Mutational analysis of a nanobody designed against a probable uroporphyrin-III C-methyltransferase

Target sequence: MAKVGVRVKVKRIYWPRDPDDGPWVLVERLWPRGVRRGSVDLWMKEAAPSPELRKWFSHDPSKWEEFRTRYLEELSRNPAVEELLEIARRGNVTLVYSARDEEHNGAVVLREFLEKALEG

Starting nanobody (VHH) sequence: QVQLQESGGGLVQAGGSLRLSCAASGNIDDLKLTGWYRQAPGKERELVASILFGILTRYADSVKGRFTISRDNAKNTVYLQMNSLKPEDTAVYYCAAAEFVEVSTPFGSEEGYDYWGQGTQVTVSS

In silico complex, binder last:
């Protein structure tokens, strides 16, 4: 279908930017080591997992399903996400993360949340 | 390093219109957020309007429906079209911009802007 016409991408922040990425949005509370300020377009640290949830998860894949559930709940109550939704409605956006685990990170969960919100 | 230069201010009668311009040095595409602030005598500087990525606009409640922010990338310029001006709009208007946007600060906060113009006076007479 001519869906909403937007694509939410997820990339590691250390990978090259592609022409169709749209804005690069960092959703982590701490600025990643070795990343220049100009490498991203938007830093939305208030939409990142809470410090308590991030510390509890500690990148442990065995905790993934509970982390995913808790972060989705945080996102459902987080007013900062509304601005990100508005950006995503207008075009492609790329969520960037610094973790080595490409499958078990906050950006993956945030993409899921945004995609559901955009499609309804 | 980015320099911002406002123009278009002046004296206008209530009900009139003005268009403010803000010319940016360098490539305006690198300025992810641009906005207009104003400061009336004896008051704190306040956000009037902002535009993020050239598309997402926000306005102070006091100017909604009367003012329009826009950006012309070819001219490297941000505009503020001000219609139905009131004496309460009298202020020095400042252009501001940021190359990088951190949303953790309250929207409209001056701390999110890296560059500021010198200001242009707008005076609205009764």
């Amino acid at each position: 279908m001519a869906k909403v016409g937007v694509r939410v991408k997820v990339k590691r922040i250390y990978w090259p930017r592609d022409p169709d990425d749209g804005p690069w949005v960092l959703v982590e509370r701490l600025w990643p080591r070795g990343v220049r300020r100009g490498s991203v377009d938007l830093w939305m640290k208030e939409a990142a997992p809470s410090p308590e949830l991030r510390k509890w998860f500690s990148h442990d894949p065995s905790k993934w399903e509970e982390f995913r559930t808790r972060y989705l709940e945080e996102l459902s109550r987080n007013p900062a996400v509304e601005e990100l939704l508005e950006i995503a409605r207008r075009g492609n956006v790329t969520l960037v993360y610094s973790a080595r685990d490409e499958e078990h990170n906050g950006a993956v969960v945030l993409r899921e949340f945004l995609e559901k919100a955009l499609e309804g | 390093q980015v320099q911002l230069q406002e123009s278009g201010g002046g004296l206008v009668q209530a009900g009139g219109s003005l268009r403010l311009s803000c010319a940016a040095s360098g490539n305006i595409d690198d300025l992810k957020l641009t906005g207009w602030y104003r400061q009336a005598p004896g008051k704190e500087r306040e956000l009037v309007a902002s535009i993020l990525f050239g598309i997402l606009t926000r306005y102070a409640d006091s100017v909604k429906g009367r003012f329009t922010i826009s950006r012309d990338n070819a001219k490297n310029t941000v505009y503020l079209q001000m219609n139905s001006l009131k004496p309460e709009d009298t202020a020095v208007y400042y252009c501001a911009a940021a190359e990088f946007v951190e949303v953790s600060t309250p929207f409209g906060s001056e701390e999110g802007y890296d560059y500021w113009g010198q200001g242009t006076q707008v005076t609205v007479s009764s």

The site on the target comprises helical residues (R37, K45, E46, A80, E83, L84, E86, I87 and R90), the strand residue V93, and loop residues (G22, P23, W31, V40 to M44, G91 and N92). It thus mixes hydrophobic side chains with charges of both signs. Numbering is sequential along each chain and follows no antibody scheme.

All structures and binding outcomes described here are computed predictions, not measurements. Each mutant is built from and compared with the parent sequence, meaning the best design up to that point. The first parent is the starting nanobody, which the prediction cannot place reliably on the target.

Mutant 1. L52S replaces a hydrophobic CDR2 residue, whose contacts are undefined in the unplaced parent, with a small polar one. With L52S, predicted binding comes out weaker than for the parent sequence. The nanobody still has no reliable placement, so contacts cannot explain the difference. L52 is kept.

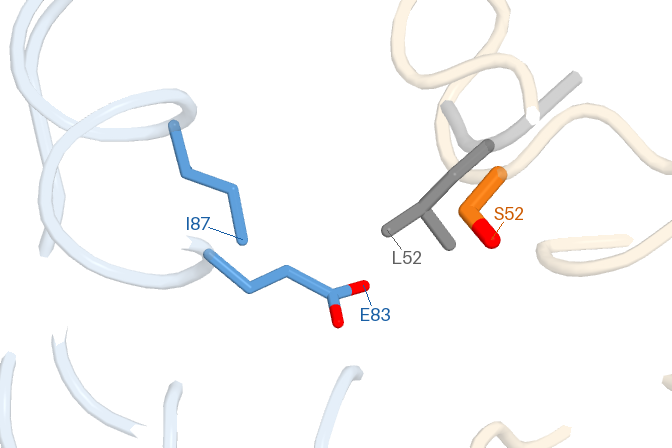
L52S near target E83 and I87, with the old side chain in gray, the new one in orange and target residues in blue. In every panel, a dashed line is a polar contact in that particular model; the description keeps to bonds found in a majority of the models.

Mutant 2. F53H exchanges the next CDR2 residue, also without defined contacts, for a smaller and more polar ring. Introducing F53H decreases the predicted affinity for the target. The binding mode remains unresolved and offers no structural explanation. The mutation is discarded.

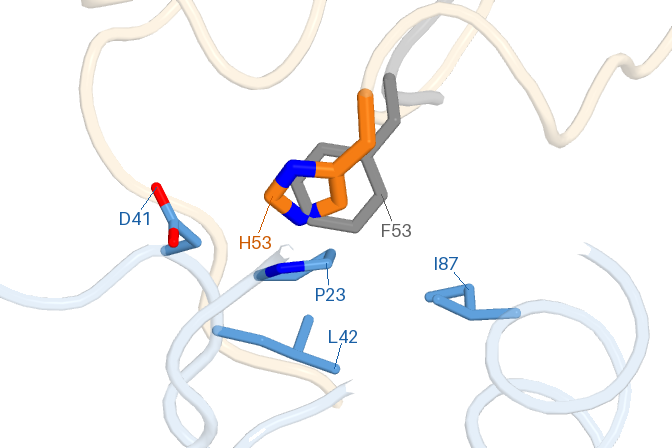
F53H with target P23, D41, L42 and I87.

Mutant 3. I55R puts a long, positively charged side chain in place of a CDR2 isoleucine with no assignable partners. For the I55R mutant, the predicted strength of binding grows, and a well-defined complex appears. R55 lies against target P23, R90 and G91 and forms hydrogen bonds to the backbone of I87, G91 and N92, while its own backbone bonds to R90. Arginine can donate hydrogen bonds to the carbonyl groups exposed where a helix ends, which isoleucine's side chain cannot do, and this probably anchors CDR2. This mutant becomes the parent sequence.

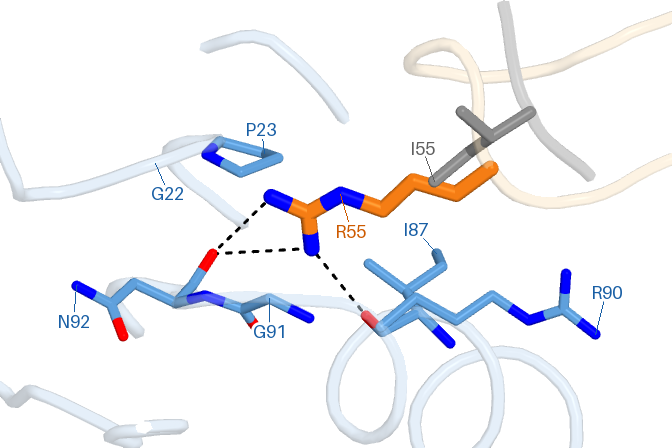
I55R with target G22, P23, I87, R90, G91 and N92.

Mutant 4. R55H/F100Q alters both that arginine, bonded to the target backbone around G91, and CDR3 residue F100, which rests against target W31, R37, V40 and W43. With R55H/F100Q, modelled binding comes out weaker than for the parent sequence. The complex is no longer well defined. Histidine has less reach than arginine, and glutamine is a polar partner for a largely hydrophobic patch, so either mutation could be responsible. Neither is retained.

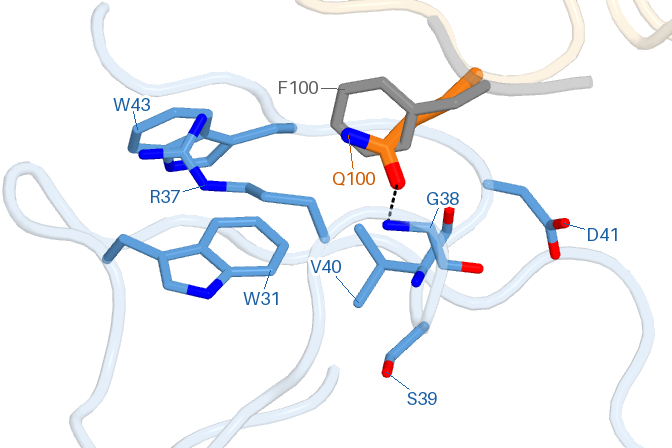
F100Q with target W31, R37, V40, D41 and W43.

Mutant 5. K32D/V101T changes CDR1 residue K32, which forms a salt bridge with target D41, and CDR3 residue V101, which touches target L42 and shares a backbone hydrogen bond with W43. Introducing K32D/V101T greatly decreases the predicted affinity. The nanobody loses its reliable placement. D32 would set a negative charge against D41, and T101 would bring a hydroxyl group beside hydrophobic L42, although the two effects cannot be separated here. The parent sequence is unchanged.

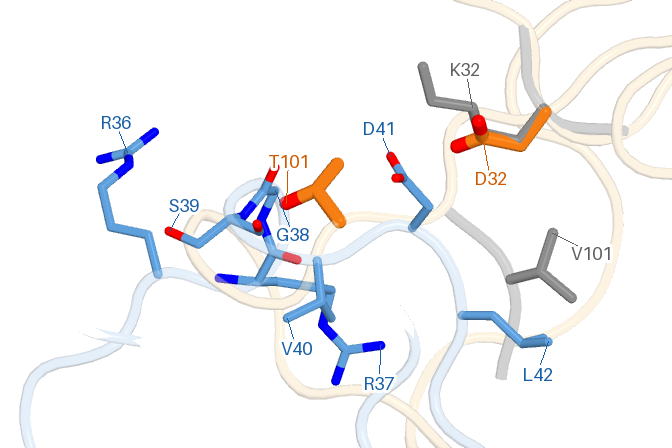
V101T and K32D, laid onto the parent's pose, with target R37, V40, D41 and L42.

Mutant 6. F100A, made alone, removes the ring that contacts target W31, R37, V40 and W43. For the F100A mutant, the computed strength of binding shrinks. Again no dependable binding mode is found. A methyl group is probably too small to cover this patch, which suggests that position 100 needs nonpolar bulk. The mutation is dropped.

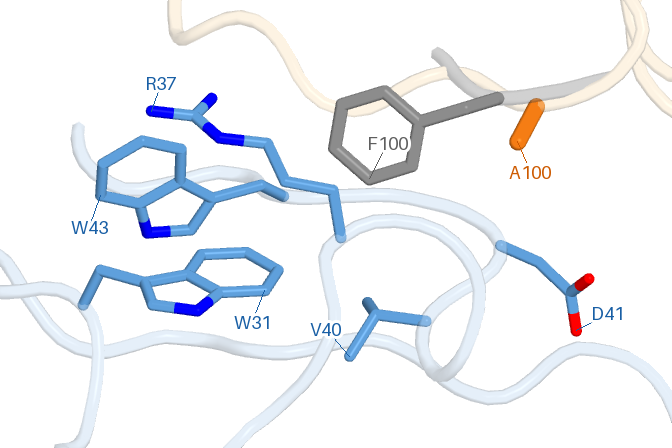
F100A with target W31, R37, V40, D41 and W43.

Mutant 7. F100L/G112R replaces the same ring with leucine and adds a side chain at G112, a CDR3 position with no stable target contact. With F100L/G112R, predicted binding comes out stronger than for the parent sequence. L100 keeps the phenylalanine's partners and also reaches target D41 and L42, so an aromatic ring appears unnecessary. R112 forms a salt bridge with target E83, which nanobody V103 now touches too. In CDR2, R55 loses its hydrogen bonds to I87 and G91, and L56 leaves E86. The predicted gain may come from the packing, the new charge pair or both, and both mutations are carried forward.

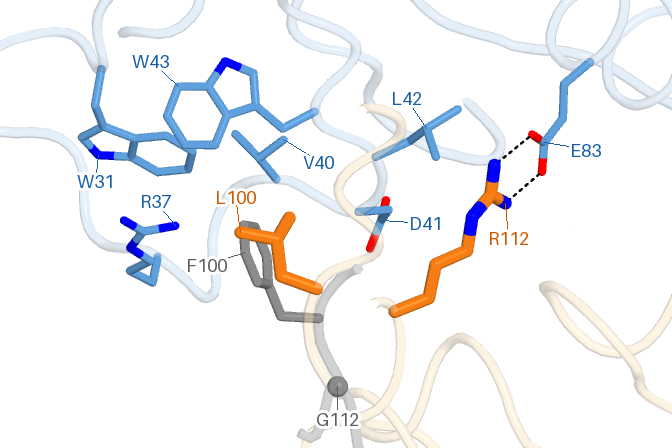
F100L and G112R with target W31, R37, V40 to W43, and E83.

Mutant 8. R112Y substitutes an uncharged aromatic residue for the arginine paired with target E83. Introducing R112Y sharply decreases the modelled affinity. Y112 finds no lasting partner, and nanobody V103 loses its contact with E83. New contacts from nanobody E102 to target K45 and from F107 to E83 evidently do not compensate. Because this is a single mutation, it points to the salt bridge as an important contribution. R112 stays.

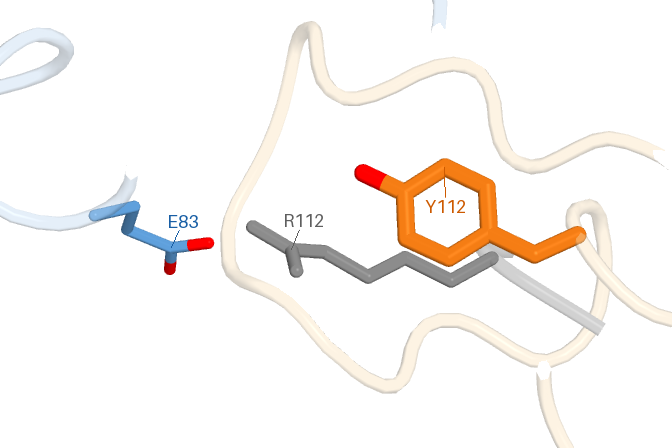
R112Y with target E83.

Mutant 9. F53L/E99D changes CDR2 residue F53, which now sits against target P23, D41, L42 and I87, and shortens CDR3 residue E99, which has no persistent contact. For the F53L/E99D mutant, the predicted strength of binding grows. L53 touches P23 and I87, and D99 forms a salt bridge with target R37. Nanobody L52 reaches E83 and R55 regains its bonds to I87 and G91, while L100 loses L42 and V103 loses E83. The smaller leucine may let CDR2 settle more closely, and aspartate may position its charge better, but this comparison cannot divide the credit. Both enter the parent sequence.

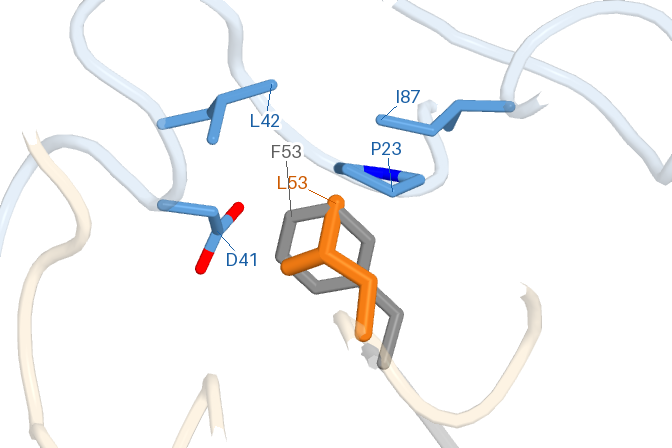
F53L with target P23, D41, L42 and I87.

Mutant 10. V103L enlarges a CDR3 residue that contacts target L42 and M44 and makes a backbone hydrogen bond with W43. With V103L, computed binding comes out stronger than for the parent sequence. L103 preserves those interactions and extends to E83 and L84. Nanobody L100 recovers L42 and S104 meets target E46, although E102 loses a salt bridge with target K45. The longer side chain probably fills the hydrophobic space between the target's M44 loop and L84 helix more completely. V103L is retained.

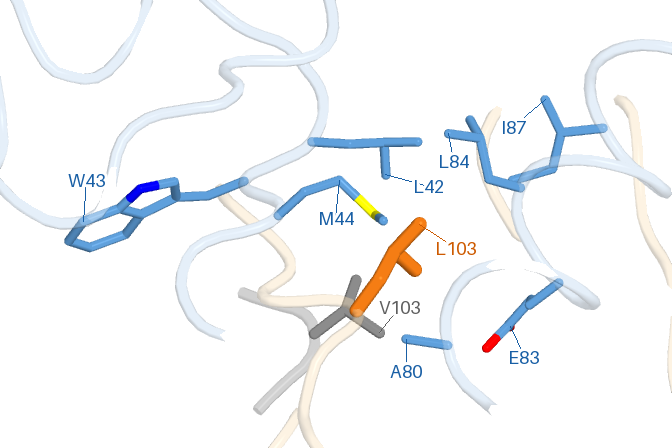
V103L with target L42, W43, M44, A80, E83, L84 and I87.

Mutant 11. L53F restores phenylalanine at a position where leucine, in the current parent, contacts target P23, D41, L42 and I87. Introducing L53F decreases the predicted affinity. F53 keeps the other partners but loses I87, despite added contacts with D41 from nanobody L100 and the V101 backbone. This reversion isolates position 53 and suggests that leucine's shape fits better than a rigid ring, at least in this background. L53 is kept.

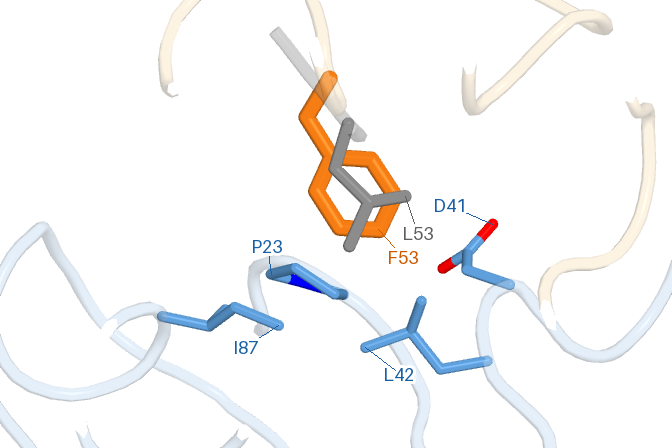
L53F with target P23, D41, L42 and I87.

Mutant 12. L100I/L103H alters two CDR3 leucines: L100 lies against target W31, R37, V40, L42 and W43, and L103 against L42, M44, E83 and L84. For the L100I/L103H mutant, the modelled strength of binding shrinks markedly. I100 only grazes R37 and V40. H103 makes just slight contact with W43 and E46, and its backbone bond to W43 is gone, as is a salt bridge from nanobody D114 to R37. Isoleucine's branch near the backbone, histidine's polarity or both may unseat the loop. Neither mutation is adopted.

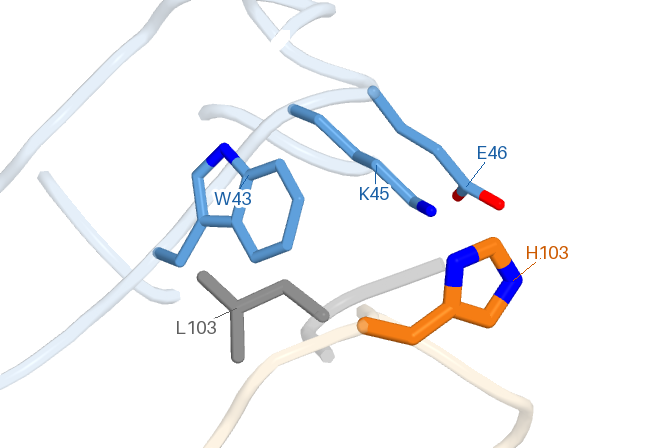
L103H, with the old binder laid onto the new pose, beside target W43, K45 and E46.

Mutant 13. L56F/R112W places aromatic residues at CDR2 residue L56, which touches target E86, and at R112, the partner of target E83. With L56F/R112W, predicted binding comes out much weaker than for the parent sequence. F56 shifts to P23, I87 and R90, while W112 contacts E83 but cannot pair with its charge. Nanobody E102 regains its salt bridge with K45, but those from R58 to E86 and from D114 to R37 disappear. The lost charge at 112 is a plausible cause, as in mutant 8, though F56 may contribute. Both mutations are rejected.

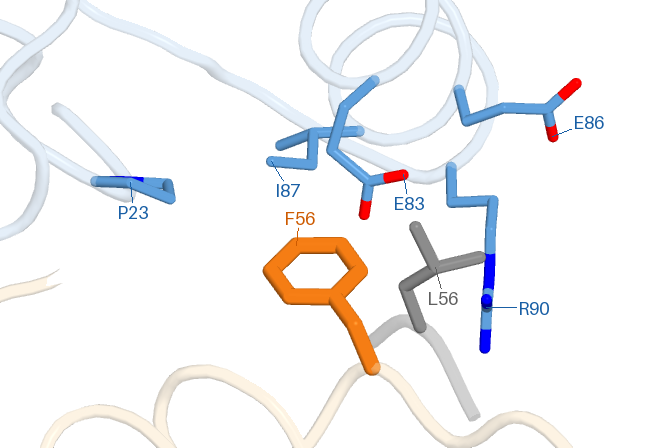
L56F with target P23, E83, E86, I87 and R90.

Mutant 14. R112S/D114E changes two CDR3 residues that form salt bridges, R112 with target E83 and D114 with target R37. Introducing R112S/D114E greatly decreases the computed affinity. E114 still pairs with R37, whereas S112 makes no stable contact. Nanobody R58 loses E86 and S104 loses E46, although E102 pairs with K45. Removal of R112 is again the likelier cause, but a cost from the longer acid at 114 is not excluded. The parent sequence stands.

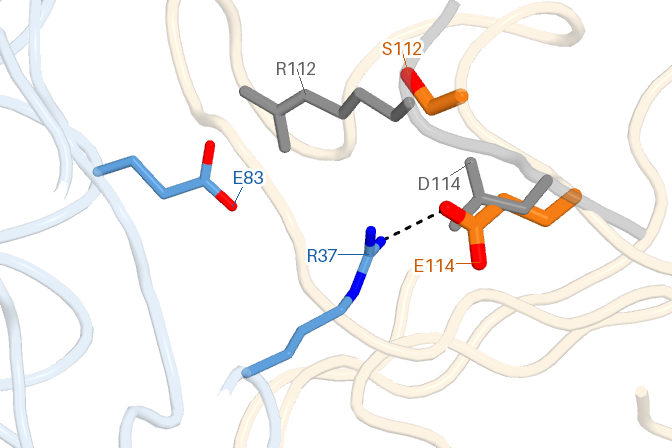
D114E and R112S with target R37 and E83.

Mutant 15. L53N/L56A replaces two CDR2 leucines, L53 against target P23, D41, L42 and I87, and L56 against E86. For the L53N/L56A mutant, the predicted strength of binding shrinks substantially. N53 retains only P23, and A56 merely brushes I87 and R90. Together, a polar residue and a short one probably leave the hydrophobic surface around I87 poorly covered. Both leucines are kept.

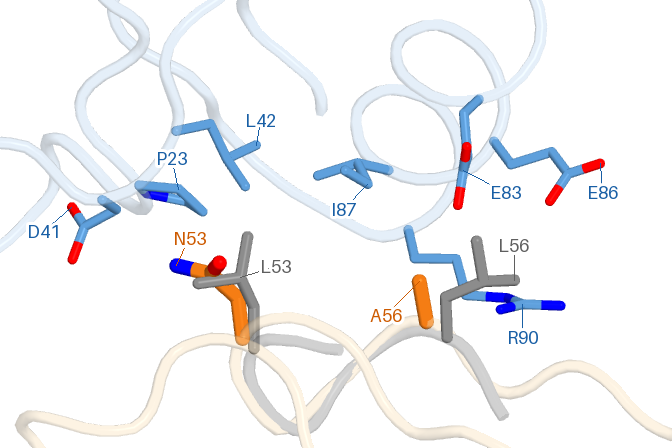
L53N and L56A with target P23, D41, L42, E83, E86, I87 and R90.

Mutant 16. T105I/F107P changes CDR3 residues T105, which has no consistent target contact, and F107, which only skims target E83. With T105I/F107P, predicted binding comes out stronger than for the parent sequence. I105 remains uninvolved and P107 still only skims E83, while nanobody R58 loses its salt bridge with E86 and V101 loses contact with L42. The contacts do not explain the result, and stiffening of the loop by proline is only a conjecture. Both mutations are retained.

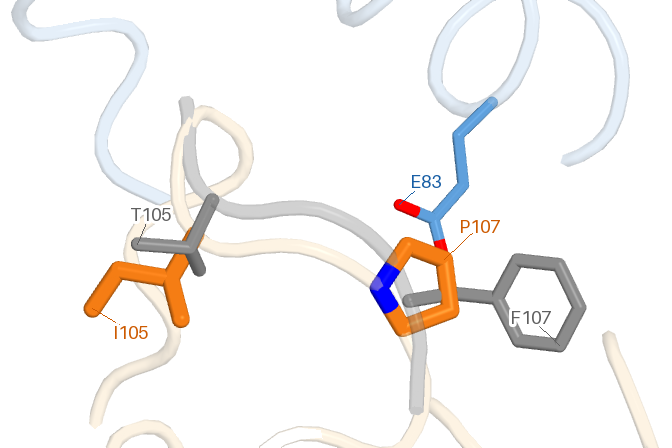
F107P and T105I with target E83.

Mutant 16 is the best design overall. It carries F53L/I55R/E99D/F100L/V103L/T105I/F107P/G112R, has a confidently modelled interface, and is predicted to bind far more strongly than the starting nanobody.

Final nanobody sequence: QVQLQESGGGLVQAGGSLRLSCAASGNIDDLKLTGWYRQAPGKERELVASILLGRLTRYADSVKGRFTISRDNAKNTVYLQMNSLKPEDTAVYYCAAADLVELSIPPGSEERYDYWGQGTQVTVSS

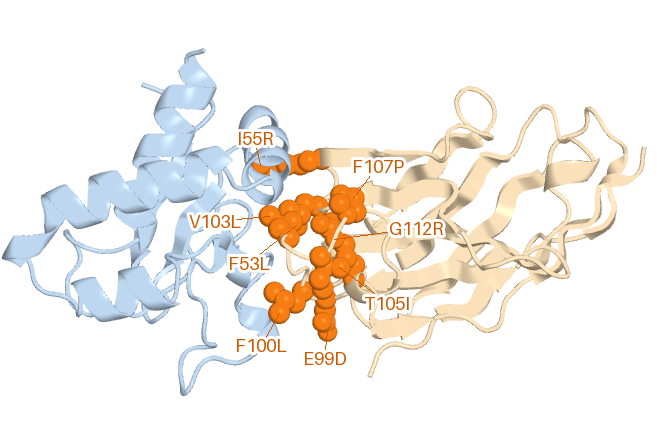
The whole final complex, with the target in pale blue, the nanobody in pale orange and side chains that differ from the start as orange spheres.

For this target, the predictions favor a hydrophobic center surrounded by complementary charges. In CDR2, they favor arginine at 55, bonding to the target backbone at I87, G91 and N92, and leucines at 52, 53 and 56 around target I87. In CDR3, they favor leucine at 100 against target W31, V40 and W43, and leucine at 103 against L42, M44 and L84. The backbone of nanobody residues 101 and 103 bonds to that of target D41 and W43.

Among the charges, the support is firmest for arginine at 112 opposite target E83, since every mutant that replaces it is predicted to bind far more weakly. The final model also pairs nanobody R58 with E83, K32 with D41, and D99 and D114 with R37, though none of these is tested alone. Nanobody E102 touches target K45 but lies near the like charge of E46, a possible liability.

The predictions disfavor serine at 52, phenylalanine or histidine at 53, alanine at 100 and an uncharged residue at 112. Other polar substitutions in the hydrophobic center, isoleucine at 100, histidine at 55, phenylalanine or alanine at 56 and an acid at 32 also look unfavorable, but that evidence comes only from double mutants.